The target was a MerR family transcriptional regulator from Ruminococcus, possibly a single domain of it.

Target sequence: MYSVKNLPAEVNSLREVHGCGYEVKDVLTLLSNMMAELKALEECWQLKSWNKEFTKPEPYRKTRLRAARMNGYNAEDVQKLLKDLDDKITQMRLKLDVERDKKNWNQEWQTNG

Starting antibody Fv, numbered sequentially along each chain: VH: EVKLVESEGGLVQPGSSMKFSCTASGFDFSEYDMAWVRQVPGKGLEWVANINSKGNIKDYLDSLKSRFIISRDNAKNILYLQMSSLKSEDTATYYCARYVSNTVMYYWGQGTTLTVSS VL: DIVMTQSQKFMSTSVGDRVSVTCKASQNVFSYLAWYQQKPGQSPKALIYSASNRFSGVPDRFTGSGSGTDFTLTINNVQSEDLAYFCQQSYDFPWTFGGGTKLEIK

All structures and binding effects described here came from computational prediction, not from laboratory measurement.

## Trial 1: VH 33, VL 49

VH Asp33 to Tyr (CDR-H1) with VL Tyr49 to Arg (framework) ranked far lower, with no reliable pose. Removing Asp33 should have eased repulsion from target Glu58, but Tyr added bulk, and Arg put a charge where Tyr49 had rested on target Thr90 and Leu94. Either could have been responsible.

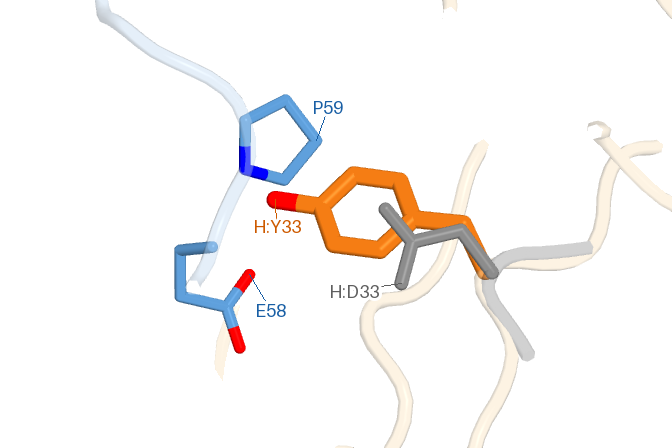
VH Asp33 to Tyr, overlaid on the earlier pose near target Glu58 and Pro59, with the old side chain gray, the new orange and target residues blue. Throughout, dashed lines are the polar contacts of just the one model drawn; some don't hold up in repeat predictions, and the text doesn't count them.

## Trial 2: VH 100, VL 30

With VH Val100 to Thr (CDR-H3) and VL Phe30 to Ile (CDR-L1), computed binding fell sharply and the placement became uncertain. Val100 had touched target Leu94, while Phe30 lay against target Tyr22, Leu65, Gln79 and Leu82. A hydroxyl at one site and a smaller, branched side chain at the other may have weakened hydrophobic packing.

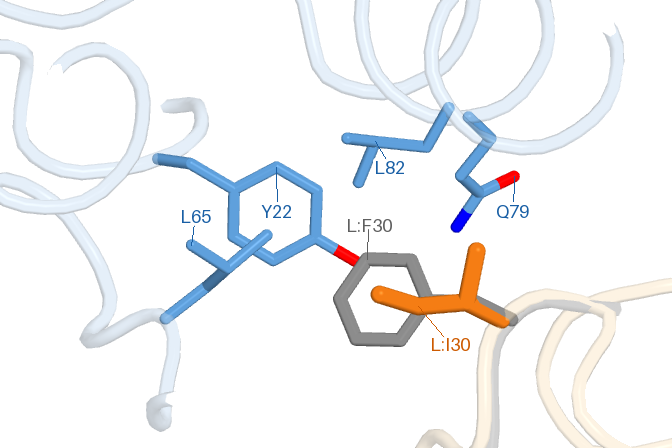
VL Phe30 to Ile beside target Tyr22, Leu65, Gln79 and Leu82.

## Trial 3: VL 52, VL 55

VL Ser52 to Asp and VL Phe55 to Leu, both in CDR-L2, came out ahead in the prediction and gave the new working design. Asp replaced a hydrogen bond to target Lys83 with a salt bridge, despite sitting near target Asp87. Leu kept the contact with target Leu94. The charge pair plausibly helped, though neither substitution was tried alone.

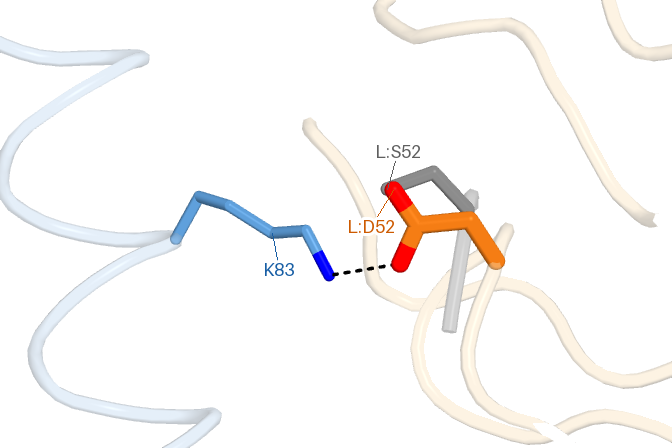
VL Ser52 to Asp beside target Lys83.

## Trial 4: VL 30, VL 50

VL Phe30 to Leu plus VL Ser50 to Phe (CDR-L2) finished far behind in the prediction, without a dependable pose. Leu offered the patch around target Leu65 less surface. Phe at 50 could not reproduce the serine's hydrogen bond to target Asp86 and may have crowded that polar spot.

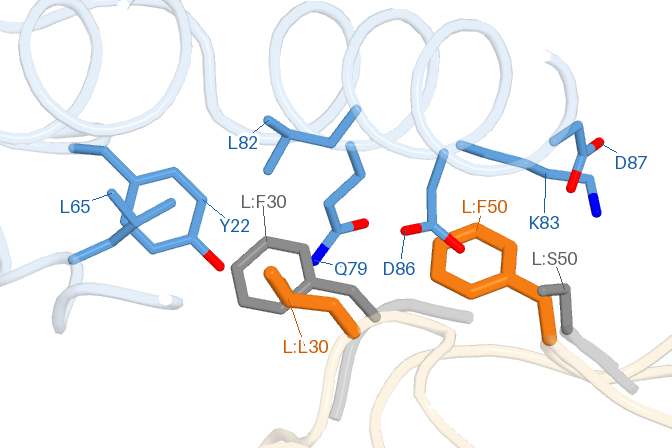
VL Phe30 to Leu and Ser50 to Phe near target Tyr22, Leu65, Lys83 and Asp86.

## Trial 5: VH 103, VL 32

Combining VH Thr103 to Ile (CDR-H3) with VL Tyr32 to Leu (CDR-L1) sent computed binding far down and left the pose unresolved. Thr103 had only grazed target Asp86 and Thr90. Tyr32 had hydrogen-bonded to target Tyr60 and nestled against it, Lys62 and Asp86, so losing its ring and hydroxyl seemed the likelier cause.

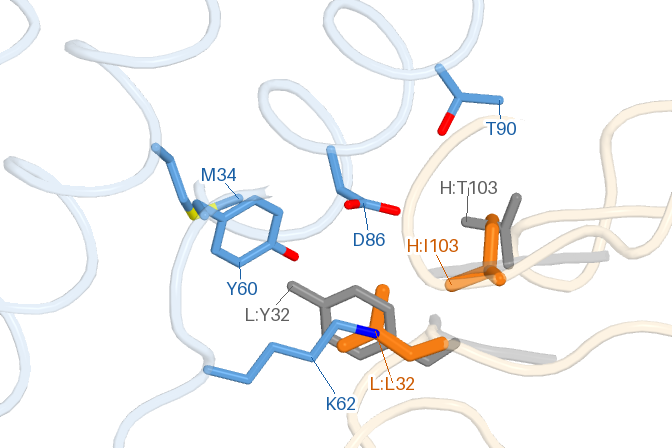
VL Tyr32 to Leu and VH Thr103 to Ile near target Tyr60, Lys62, Asp86 and Thr90.

## Trial 6: VH 31

VH Glu31 to Thr (CDR-H1) ranked about level and was not kept. Its backbone hydrogen bond to target Lys56 survived, while the packing and salt bridge with target Arg100 disappeared. That charge pair was apparently dispensable.

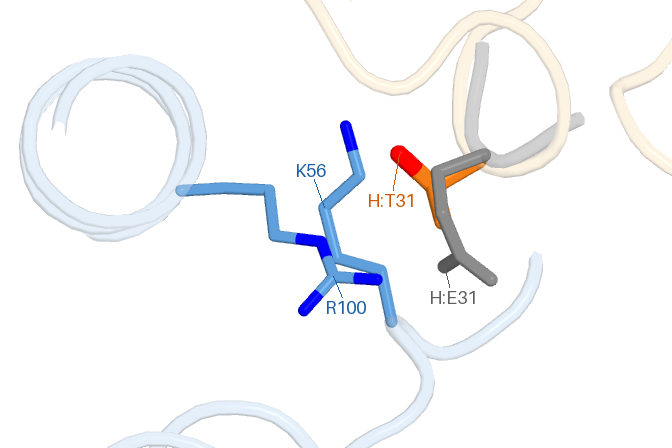
VH Glu31 to Thr near target Lys56 and Arg100.

## Trial 7: VH 107, VL 32

VH Tyr107 to Val (CDR-H3) with VL Tyr32 to Arg ranked lower. Neither residue at 107 held a steady target contact. Arg kept the bond to target Tyr60 and gained a salt bridge to target Asp86, but lost the ring's packing. Hydrogen bonds from VL Ser50 and Tyr91 also vanished, and new CDR-H3 contacts evidently did not compensate.

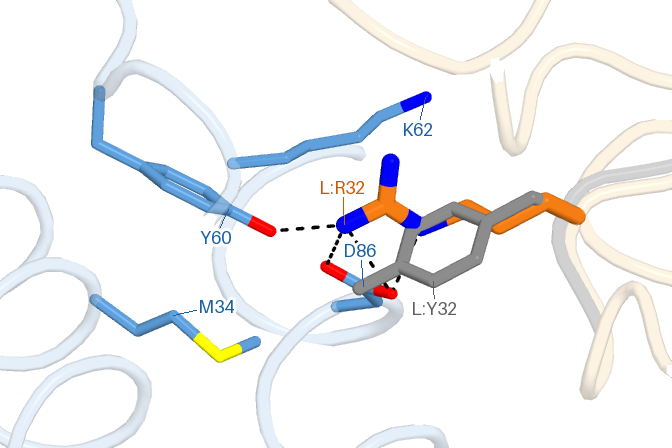
VL Tyr32 to Arg among target Tyr60, Lys62 and Asp86.

## Trial 8: VH 98, VL 49

For VH Arg98 to Trp (CDR-H3) and VL Tyr49 to His, computed binding dropped steeply, and no trustworthy pose emerged. Trp could not replace the salt bridge to target Asp101, and His offered target Thr90 and Leu94 a smaller, more polar ring. Their effects could not be separated.

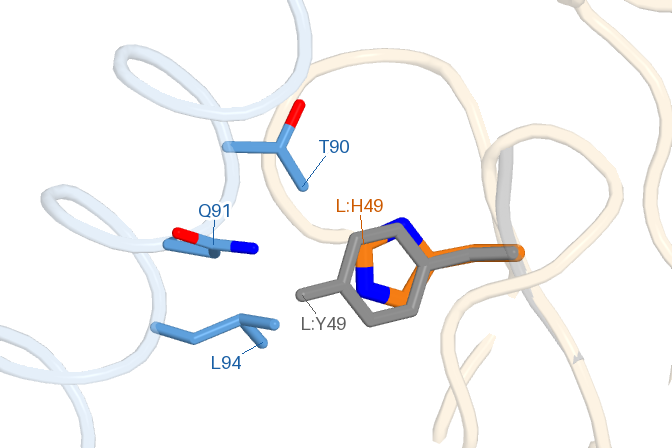
VL Tyr49 to His, overlaid on the earlier pose near target Thr90, Gln91 and Leu94.

## Trial 9: VL 52

VL Asp52 to Gln, on its own, ranked far lower. Gln merely rested against target Lys83, forming neither the salt bridge of Asp nor the hydrogen bond of the original Ser. This suggested that pairing with the lysine mattered more than escaping target Asp87.

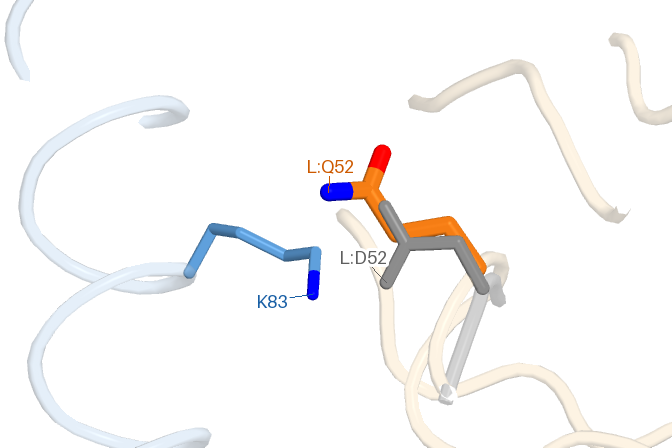
VL Asp52 to Gln beside target Lys83.

## Trial 10: VL 30, VL 31

The CDR-L1 pair VL Phe30 to Gln and VL Ser31 to Ala came out far behind in the prediction, with no settled placement. Gln brought a polar amide to a largely hydrophobic patch, probably a poor match, while Ala trimmed a residue that had touched target Lys83.

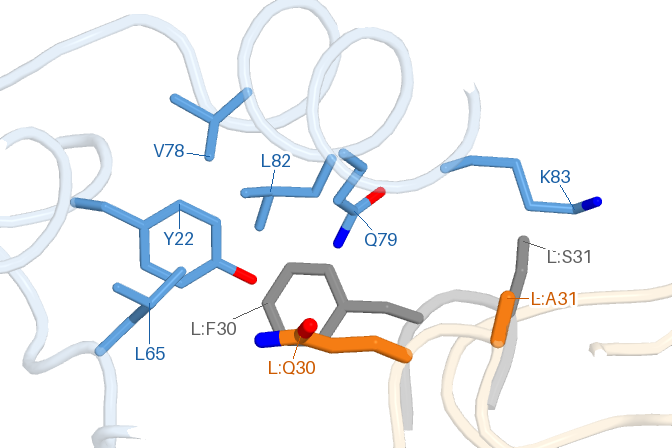
VL Phe30 to Gln and Ser31 to Ala near target Tyr22, Leu65, Leu82 and Lys83.

## Trial 11: VH 99

Computed binding went up with VH Tyr99 to Ile (CDR-H3), which joined the working design. Neither side chain contacted the target steadily, but VH Ser101 now reached target Thr90. The benefit may have been indirect, through the shape of the loop.

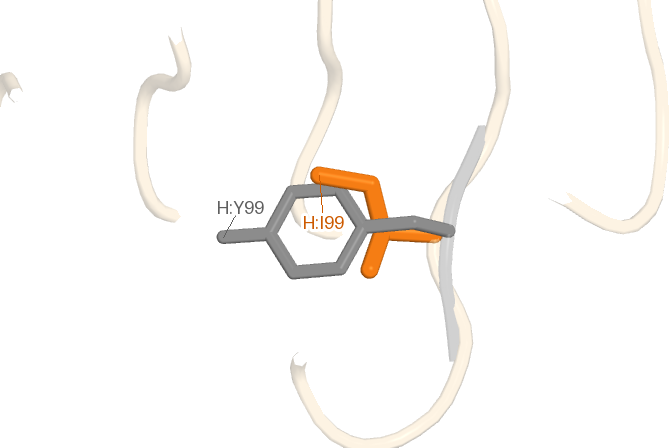
VH Tyr99 to Ile, with no target residue close enough to draw.

## Trial 12: VH 106

VH Tyr106 to Lys (CDR-H3) ranked far lower and yielded no reliable pose. The ring had leaned on target Leu94, and a flexible, charged side chain was presumably a poor cover for that nonpolar surface.

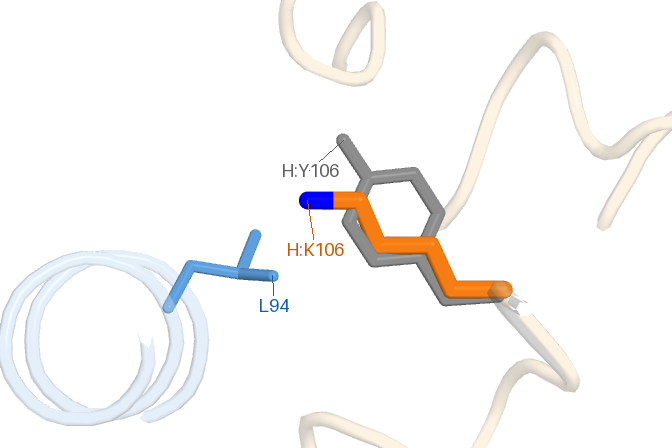
VH Tyr106 to Lys, overlaid on the earlier pose beside target Leu94.

## Trial 13: VH 32, VL 30

VH Tyr32 to Glu (CDR-H1) with VL Phe30 to Met left computed binding about unchanged, and neither was adopted. Glu traded contacts with target Asp97 and Asp101 for a salt bridge to target Lys56, while sitting near the like-charged Asp97. Met still touched target Tyr22 and Gln79, but not Leu65 or Leu82. Gains and losses may have cancelled.

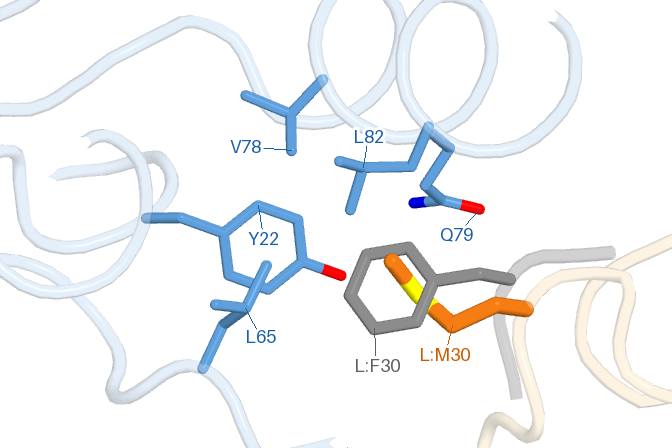
VL Phe30 to Met beside target Tyr22, Leu65, Gln79 and Leu82.

## Trial 14: VH 101, VH 104

VH Ser101 to Gly and VH Val104 to Met, both in CDR-H3, ranked higher and were carried forward. Gly gave up the contact with target Thr90 and only brushed target Pro59 and Arg93, while position 104 still had no steady partner. Elsewhere, VH Asn102 gained a hydrogen bond to the target Tyr60 backbone, VH Asn52 met target Glu58, and VH Asp28 paired with target Arg100. The loop may have settled better through either substitution.

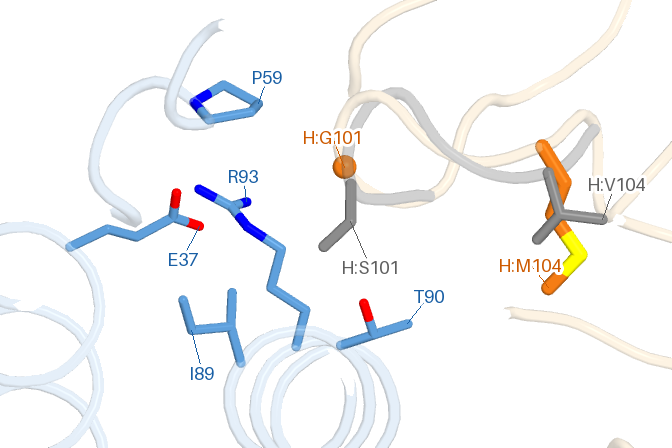
VH Ser101 to Gly and Val104 to Met near target Pro59, Thr90 and Arg93.

## Trial 15: VL 49

VL Tyr49 to Leu fell far behind in the prediction. Leu still touched target Thr90 and Leu94, but VH Tyr106 lost target Leu94 and VL Tyr91 lost target Lys62. The large ring may have supported its surroundings, which would also fit the results with Arg and His.

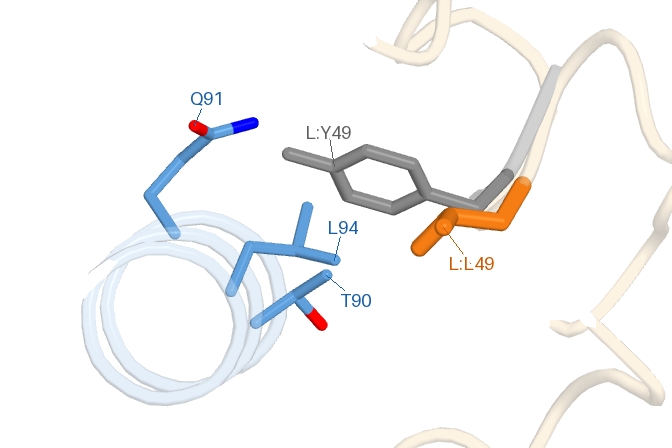
VL Tyr49 to Leu near target Thr90, Gln91 and Leu94.

## Trial 16: VH 102, VL 90

Computed binding went down heavily with VH Asn102 to Trp (CDR-H3) and VL Ser90 to Gln (CDR-L3). Trp touched more of target Pro59, Tyr60 and Lys62 but lost a backbone hydrogen bond to Lys62, whereas Gln kept its own. VH Asp28 and Tyr32 parted from target Arg100, so the added bulk may have shifted the binder.

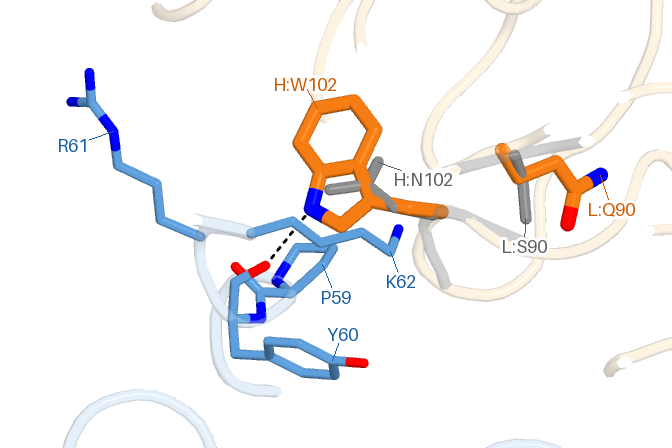
VH Asn102 to Trp and VL Ser90 to Gln along target Pro59 to Lys62.

## Trial 17: VL 28

VL Asn28 to Leu (CDR-L1) ranked about the same and was left out. Packing against target Tyr22 replaced a hydrogen bond to it, apparently an even exchange.

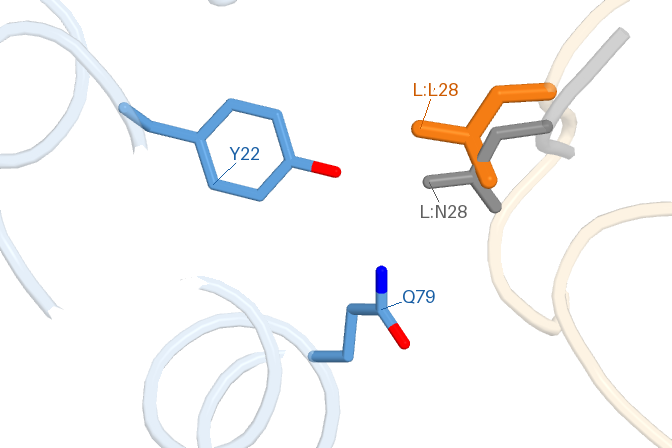
VL Asn28 to Leu near target Tyr22 and Gln79.

## What the predictions favored

The best design came from trial 14 and ranked far above the start, with a confidently modelled interface. It carried VH Tyr99 to Ile, Ser101 to Gly and Val104 to Met, plus VL Ser52 to Asp and Phe55 to Leu.

Final sequence: VH: EVKLVESEGGLVQPGSSMKFSCTASGFDFSEYDMAWVRQVPGKGLEWVANINSKGNIKDYLDSLKSRFIISRDNAKNILYLQMSSLKSEDTATYYCARIVGNTMMYYWGQGTTLTVSS VL: DIVMTQSQKFMSTSVGDRVSVTCKASQNVFSYLAWYQQKPGQSPKALIYSADNRLSGVPDRFTGSGSGTDFTLTINNVQSEDLAYFCQQSYDFPWTFGGGTKLEIK

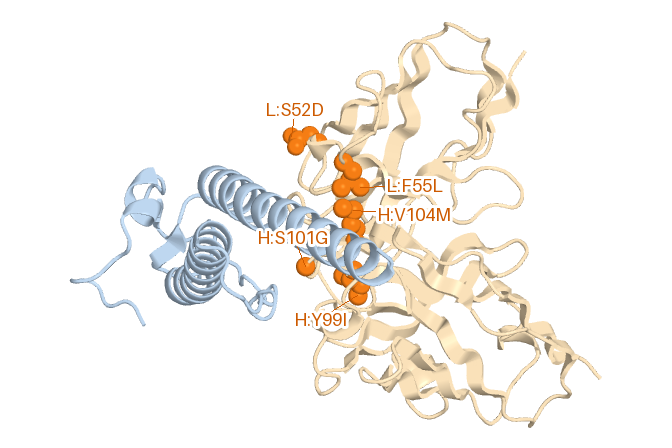
The final complex, with the target pale blue, the binder pale orange and substituted side chains as orange spheres.

The predictions favored nonpolar cover for target Leu94, especially the rings of VL Tyr49 and VH Tyr106, and a short acidic residue at VL 52 for target Lys83. With evidence only from paired substitutions, they also favored Tyr at VL 32 against target Tyr60, Phe or possibly Met at VL 30, compact polar residues at VL 50 and VH 102, and Arg at VH 98 for target Asp101. VH 31 and VL 28 tolerated change, and gains came from CDR-H3 positions with little direct contact. The changes to avoid were shrinking the rings or adding charge around target Leu94, giving up the pairing with target Lys83, and probably adding bulk beside the target loop from Pro59 to Lys62.